Q: What are the target and the starting nanobody built from? Here are the sequences I have.

The target, a DDE-type integrase/transposase/recombinase from Fructobacillus fructosus, or possibly one domain of it: MTKKYRKPVTEVLYAQGPNLIKQLDDQSGVWSADVTYIRVPSGQYMYFGTVYDPENRKVLAHKLSPIRDGRFVSDILVEALKRHQKPAYLHTDMGSEYTSSVFENLLATNHIRHSYS

The starting nanobody: QVQLVESGGGLVQAGGSLRLSCAASGFDSNILGTYWYRQAPGKEREWVAAIYTSGGYTEYADSVKGRFTISRDNAKNTVYLQMNSLKPEDTAVYYCYVWSLDDYWGQGTQVTVSA

Predicted starting complex, target first:
């Protein structure tokens, strides 16, 4: 058997930079979304997107894709919304995927305010 | 009670085809991707193909591109490797690997390609 490949999901979920949402007075009703670039078991690199609930320390949805665009991040948010009560705020960086019309329209339709870092 | 069941291996003449199956059950978390690896005698295990659960994206090692096709039947929770135009150098034990929260390996299925 070859060397066992390390499972990167847990490392990726918690390997983020400073958590700027800690500056909010109340983190209930706040979700956070992020995209990182990870090495998958084939040896290739893919985008790993997440929607995270920092208050409950829970990943609500995640997805792998070779493409990082507005559809990619919107699909992840849709999956989170299917299973969890919507937040008041979604916190992201200013990446083009999160400022795309498809993503901003999804937030507006669901009455979720966009918080940028 | 996670289980991976591989099937479809066998002996085939060069130029022939086989279809491998990897049926998965008992997973509590989302599967990120399913991979086929192979190991020939005296060689290191090498990656062959991958299919990702989200988006249906596929990847292939250069040595099998155009000859092998990986696919998934979500209703059966089964991943297939269609192997066409088989060559003697494709002879190996083929392993299914499921990437989720833990690493899950099948026990392997032998593929033997005769000249």
């Amino acid at each position: 058997m070859t060397k066992k490949y390390r499972k990167p999901v847990t490392e990726v979920l918690y390997a983020q930079g400073p958590n700027l949402i800690k500056q909010l007075d109340d983190q209930s009703g706040v979700w956070s979304a992020d995209v990182t670039y990870i090495r998958v078991p084939s040896g290739q690199y893919m985008y790993f997107g997440t929607v995270y609930d920092p208050e409950n320390r829970k990943v609500l949805a995640h997805k792998l894709s070779p493409i990082r665009d507005g559809r990619f991040v919107s699909d992840i948010l849709v999956e989170a919304l299917k299973r969890h009560q919507k937040p008041a705020y979604l916190h992201t960086d200013m990446g083009s995927e999160y400022t795309s019309s498809v993503f901003e329209n999804l937030l507006a339709t669901n009455h979720i305010r966009h918080s940028y870092s | 009670q996670v289980q991976l069941v591989e099937s479809g291996g066998g002996l085939v003449q060069a130029g022939g085809s086989l279809r491998l199956s990897c049926a998965a059950s008992g997973f509590d978390s989302n599967i990120l991707g399913t991979y086929w690896y192979r190991q020939a005698p005296g060689k290191e295990r090498e990656w062959v193909a991958a299919i990702y659960t989200s988006g249906g994206y596929t990847e292939y090692a250069d040595s099998v591109k155009g000859r092998f096709t990986i696919s998934r039947d979500n209703a059966k929770n089964t991943v297939y490797l269609q192997m066409n135009s088989l060559k003697p150098e494709d002879t190996a034990v083929y392993y299914c690997y499921v990437w989720s929260l833990d690493d899950y390996w099948g026990q392997g299925t032998q593929v033997t390609v005769s000249a």

Where do they meet?

A: The modelled site covers target strands bearing Val40, Met46, Phe48, His62, Lys63 and Leu64, with loop residues Pro41, Ser42 and Pro66, nearby helical surface and the N-terminus. All structures and effects on binding described here come from computation, not measurement.

Q: With the starting design as the reference, what does Y97N in CDR3 do?

A: It is predicted to be harmful. Binder Tyr97 rests against target Pro41, and the mutant has no reliable pose. Aromatic rings pack well on proline, and a small, polar asparagine is probably a poor replacement.

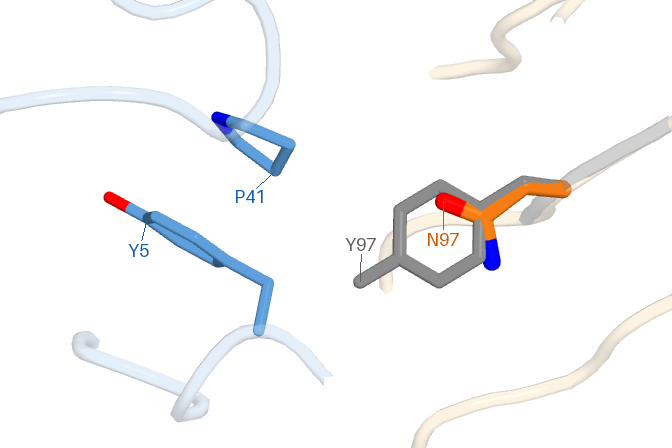
Y97N laid onto the reference pose, with the old side chain gray, the new one orange, and target Tyr5 and Pro41 blue. Each close-up shows one of several predicted models, with close polar atoms joined by dashes; the text counts only contacts that most of the models share.

Q: What about L101N in CDR3?

A: Predicted affinity is about the same, so the reference stays. Binder Leu101 has no stable contact, while asparagine forms a backbone hydrogen bond with target Lys7, apparently without net benefit.

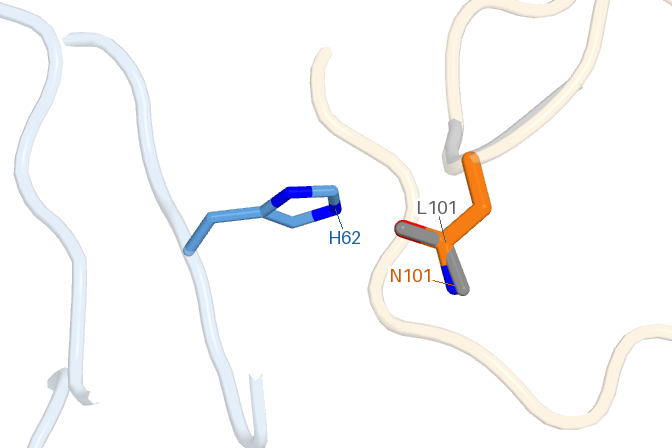
L101N near target His62, with the old binder laid onto the new pose.

Q: And L32R in CDR1 with S100Q in CDR3?

A: Predicted affinity decreases sharply, and the pose becomes uncertain. Binder Leu32 lies against target Phe48 and Leu64, whereas Ser100 has no regular partner. A long, positive arginine may suit that patch poorly, though the pair does not isolate it.

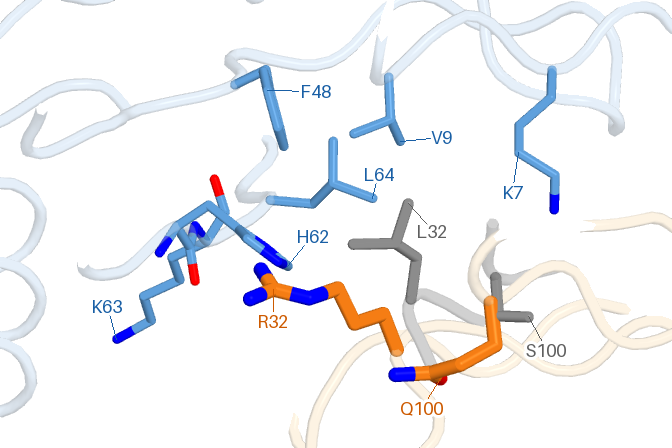
L32R and S100Q on the reference pose, near target Phe48, His62, Lys63 and Leu64.

Q: What does S100P do alone?

A: It is predicted to be harmless, but is not kept. Neither residue holds on to the target. Binder Ser54 gains a hydrogen bond to the backbone of target Leu64, with no evident advantage.

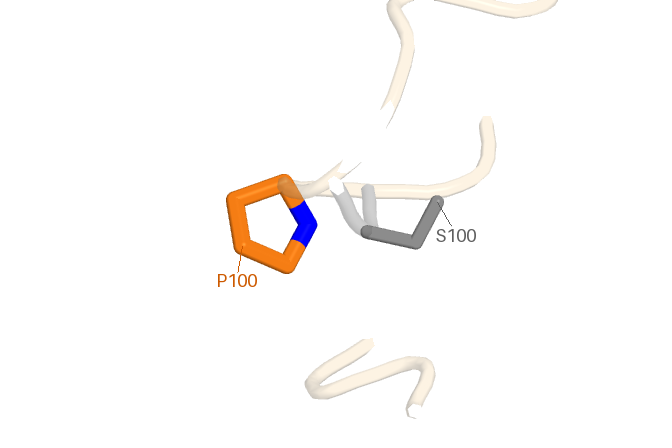
S100P, with the old binder laid onto the new pose and no target residue close enough to draw.

Q: How do S29D and L32D in CDR1 fare?

A: They are expected to enhance affinity, and this mutant becomes the reference. Binder position 32 gives up target Phe48, keeps Leu64 and now hydrogen-bonds to His62, a good partner for a carboxylate. Position 29, previously free, grazes target His62 and Arg83. Binder Asp28 also gains a backbone hydrogen bond with target Arg83, and Leu101 settles against His62. Acidic groups plausibly suit this basic area, but neither substitution can take sole credit.

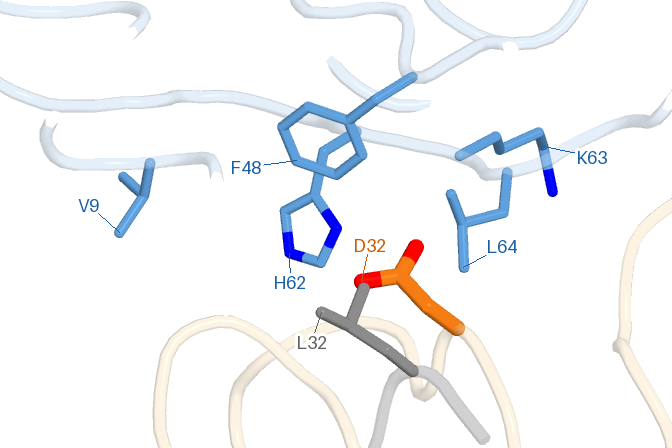
L32D among target Phe48, His62, Lys63 and Leu64.

Q: What about D29L in CDR1 with D103G in CDR3?

A: The pair is predicted to be very harmful, leaving no dependable pose. Binder Asp29 only brushes the target, but Asp103 forms a salt bridge with target Lys4 and leans on Lys7. Losing that charge pairing may contribute.

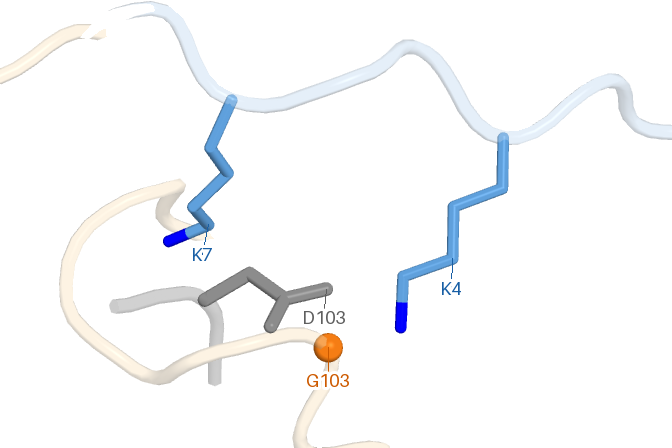
D103G on the reference pose, beside target Lys4 and Lys7.

Q: And N30E in CDR1 with G55S in CDR2?

A: Predicted affinity increases, and both join the reference. Binder Asn30 only skims target His62, Glu79 and Arg83; the longer, charged glutamate forms a salt bridge with Lys63, despite lying near the like charge of Glu79. Binder Ser55 lightly touches target Ser65 and Pro66, where glycine had no lasting contact. The bridge is a plausible cause, but is not isolated here.

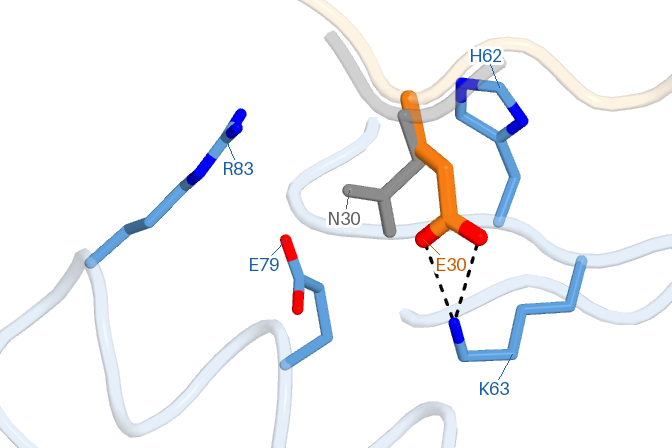
N30E with target His62, Lys63, Glu79 and Arg83.

Q: What if S55G restores the glycine, alongside D103E?

A: That is expected to reduce affinity. Binder position 55 loses its light contacts. Asp103, paired with target Arg6 in this reference, becomes a glutamate with no stable partner, suggesting that reach matters as well as charge. Binder Asp32 gains contacts with target His62 and Lys63, but Tyr97 and Trp99 both leave target Pro41.

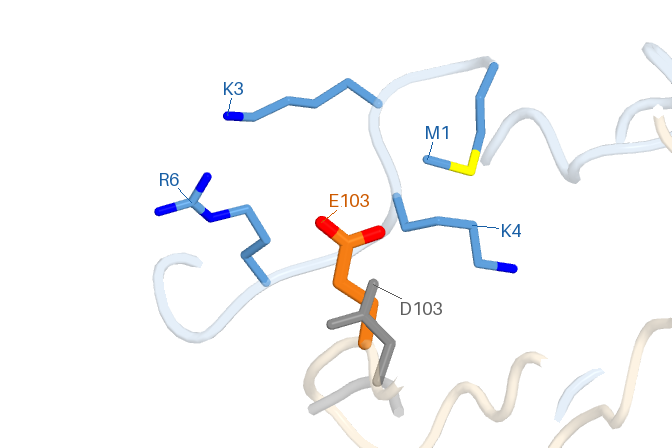
D103E near target Met1, Lys3, Lys4 and Arg6.

Q: What happens with Y97I and W99D in CDR3?

A: Predicted affinity decreases greatly, and the binder cannot be placed with confidence. Both original rings contact target Pro41, and binder Trp99 also reaches Ile38, Val40, Leu64, Arg6 and Lys7 on the target. A small, charged aspartate is unlikely to cover that largely nonpolar surface, though either substitution could contribute.

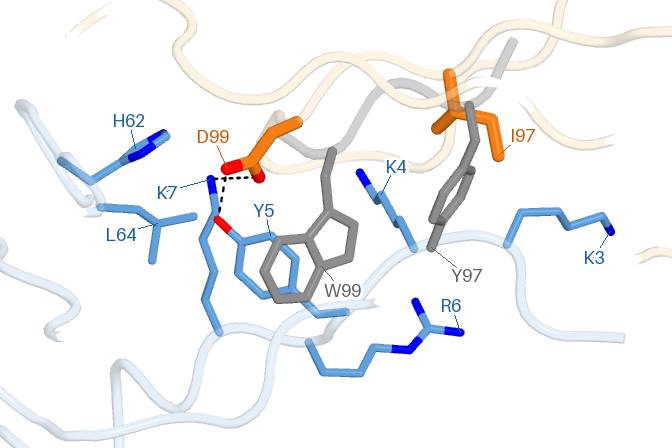
W99D and Y97I, with target residues including Arg6, Lys7, His62 and Leu64.

Q: And S54Y in CDR2?

A: It is predicted to be helpful and enters the reference. Binder Ser54 touches target Lys63 and hydrogen-bonds to the Leu64 backbone. Tyrosine trades that bond for one to target Asp75 and packs against Lys63, Ser65, Phe72 and Asp75. Its ring seems to span the gap from strand to helix, which serine cannot. Binder Ser55 also settles onto target Pro66.

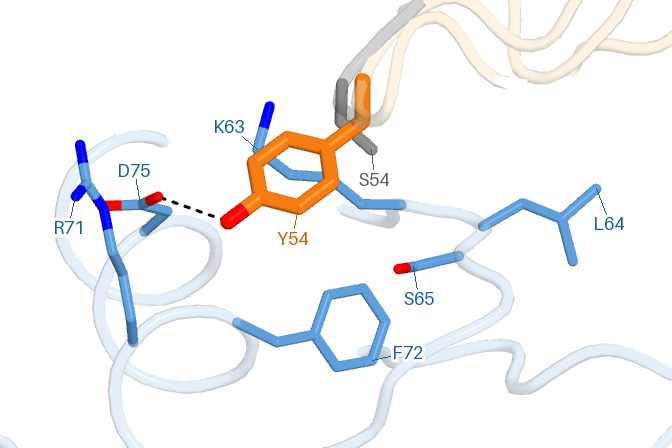
S54Y with target Lys63, Leu64, Ser65, Phe72 and Asp75.

Q: What about Y35H in CDR1 with Y54T?

A: They are expected to reduce affinity severely, and no reliable pose emerges. Binder Tyr35 sits on target Pro41, where histidine offers a smaller, more polar ring. Threonine is probably too short to reach target Phe72 and Asp75. Either loss could matter.

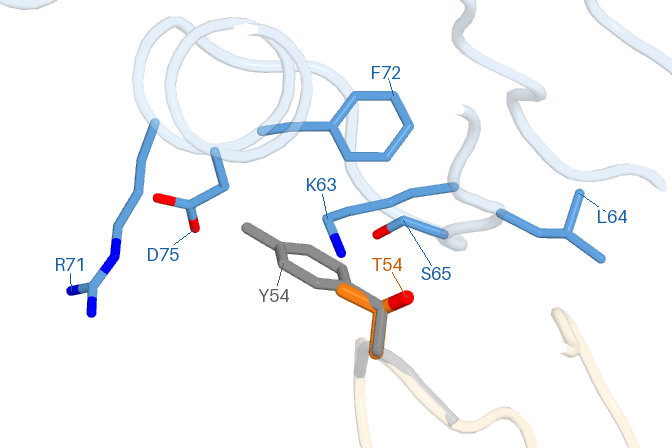
Y54T on the reference pose, near target Lys63, Phe72 and Asp75.

Q: How do D28W in CDR1 and E59H in CDR2 fare?

A: Predicted affinity decreases steeply, with the pose unresolved. Binder Asp28 has a backbone hydrogen bond with target Arg83, while Glu59 hydrogen-bonds to target Ser42 and lies against Gln44. Bulky tryptophan might disturb the loop, or histidine might miss Ser42.

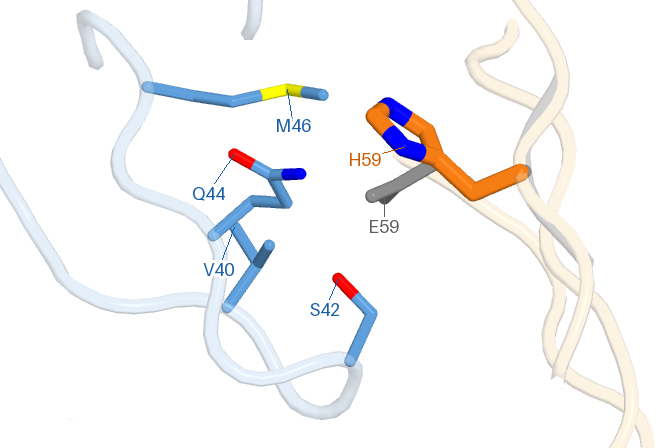
E59H on the reference pose, with target Val40, Ser42, Gln44 and Met46.

Q: And D32I with Y54F?

A: This mutant is predicted to be very harmful and has no trustworthy pose. It removes the binder groups that hydrogen-bond to target His62 and Asp75. Both replacements can still pack, so at least one polar group probably matters, although branched isoleucine may also fit badly.

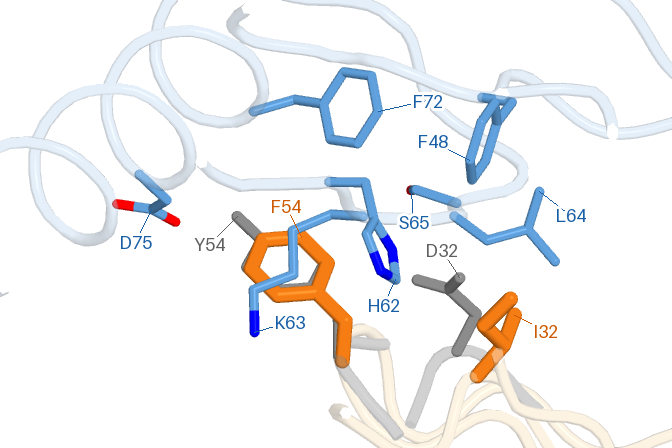
Y54F and D32I, with target residues including His62, Leu64, Phe72 and Asp75.

Q: What does Y57V in CDR2 do?

A: Predicted affinity barely changes, and the reference keeps its tyrosine. Binder Tyr57 lies against target Met46 and Pro66, whereas valine only grazes Pro66. This ring's contacts appear dispensable.

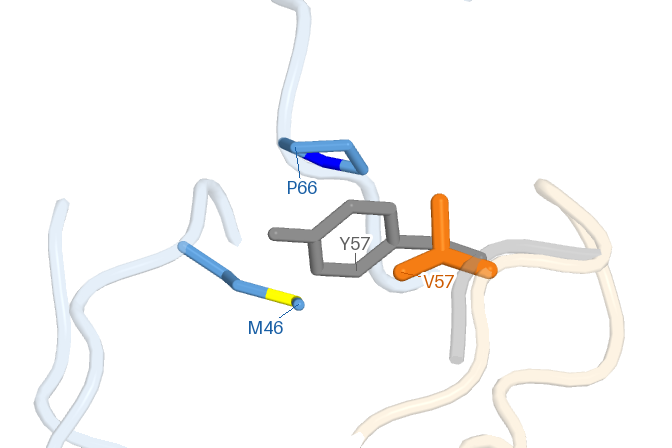
Y57V beside target Met46 and Pro66.

Q: What about Y35G with S55F?

A: They are expected to reduce affinity greatly, and the placement is uncertain. Glycine removes the binder side chain on target Pro41, while phenylalanine may crowd target Pro66, where the small Ser55 fits. The effects cannot be separated.

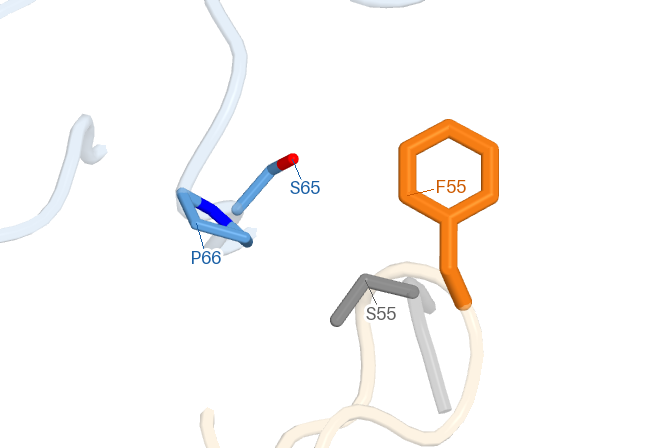
S55F on the reference pose, beside target Ser65 and Pro66.

Q: And D29G with Y54L?

A: Predicted affinity decreases sharply. Binder Asp29 rests on target His62 in this reference, and glycine loses that contact. Leucine keeps target Lys63 and Phe72 but loses Ser65 and Asp75, having no hydroxyl to offer. The pose shifts: binder Trp99 moves from target Val40 and Pro41 to Phe48 and Leu64, binder Asp32 meets Lys63, and binder Asp28 loses its bond with Arg83.

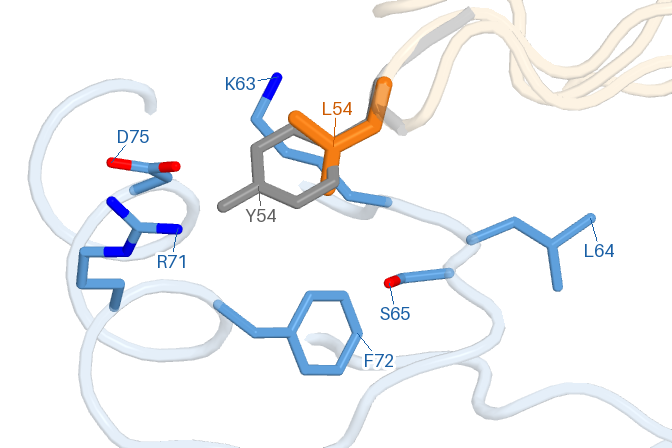
Y54L with target Lys63, Ser65, Phe72 and Asp75.

Q: How do D32S and Y35A fare?

A: They are predicted to be very harmful. Binder Ser32 loses aspartate's contacts with target His62 and Leu64. Ala35 still touches target Pro41, now joined by binder Trp47, but binder Asp28, Tyr57 and Glu59 lose contacts with target Arg83, Pro66 and Gln44, respectively. Shrinking both side chains seems to loosen the wider interface.

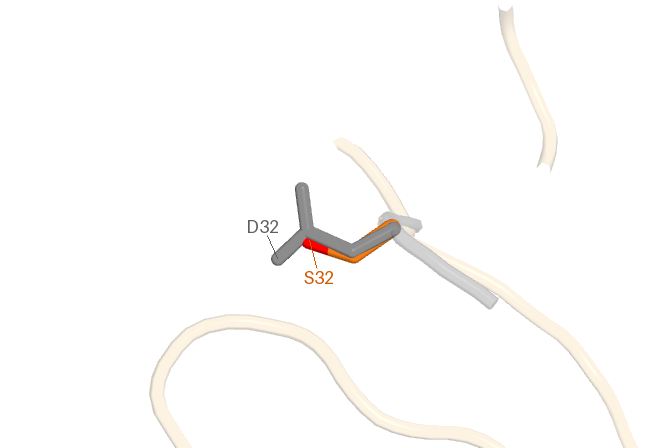
D32S, with the old binder laid onto the new pose and no target residue close enough to draw.

Q: Which design is best overall?

A: The reference carrying S29D, N30E, L32D, S54Y and G55S. Its predicted affinity is far above that of the start, and its interface is modelled with confidence.

Its sequence: QVQLVESGGGLVQAGGSLRLSCAASGFDDEIDGTYWYRQAPGKEREWVAAIYTYSGYTEYADSVKGRFTISRDNAKNTVYLQMNSLKPEDTAVYYCYVWSLDDYWGQGTQVTVSA

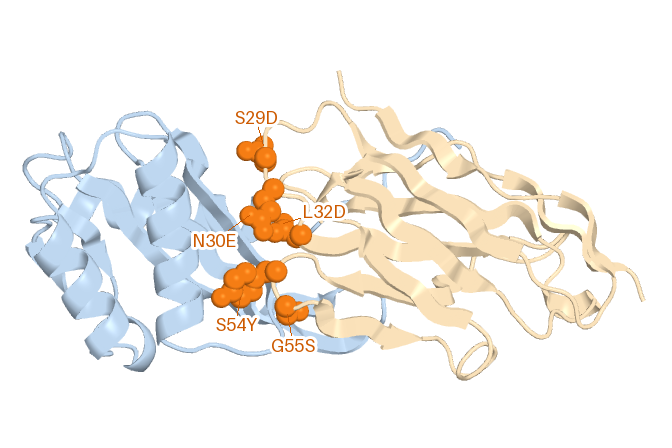
The final complex, with the target pale blue, the binder pale orange and side chains that differ from the start as orange spheres.

Q: So what does this target want from a binder?

A: The predictions favor an acidic CDR1, with Asp32 bonding to target His62 and Glu30 pairing with Lys63. In CDR2 they favor tyrosine at 54, offering a ring to target Phe72 and a hydroxyl to Asp75, probably with a small residue at 55 and Glu59 facing target Ser42. Binder Tyr35, Tyr97 and Trp99 supply aromatic cover for target Pro41, while Asp102 and Asp103 meet the target's basic N-terminus.

Binder positions 57, 100 and 101 tolerate valine, proline and asparagine, respectively. The predictions argue against shrinking the rings around target Pro41, removing the polar groups at binder positions 32 and 54, or replacing Asp103, though much of that evidence comes from paired substitutions.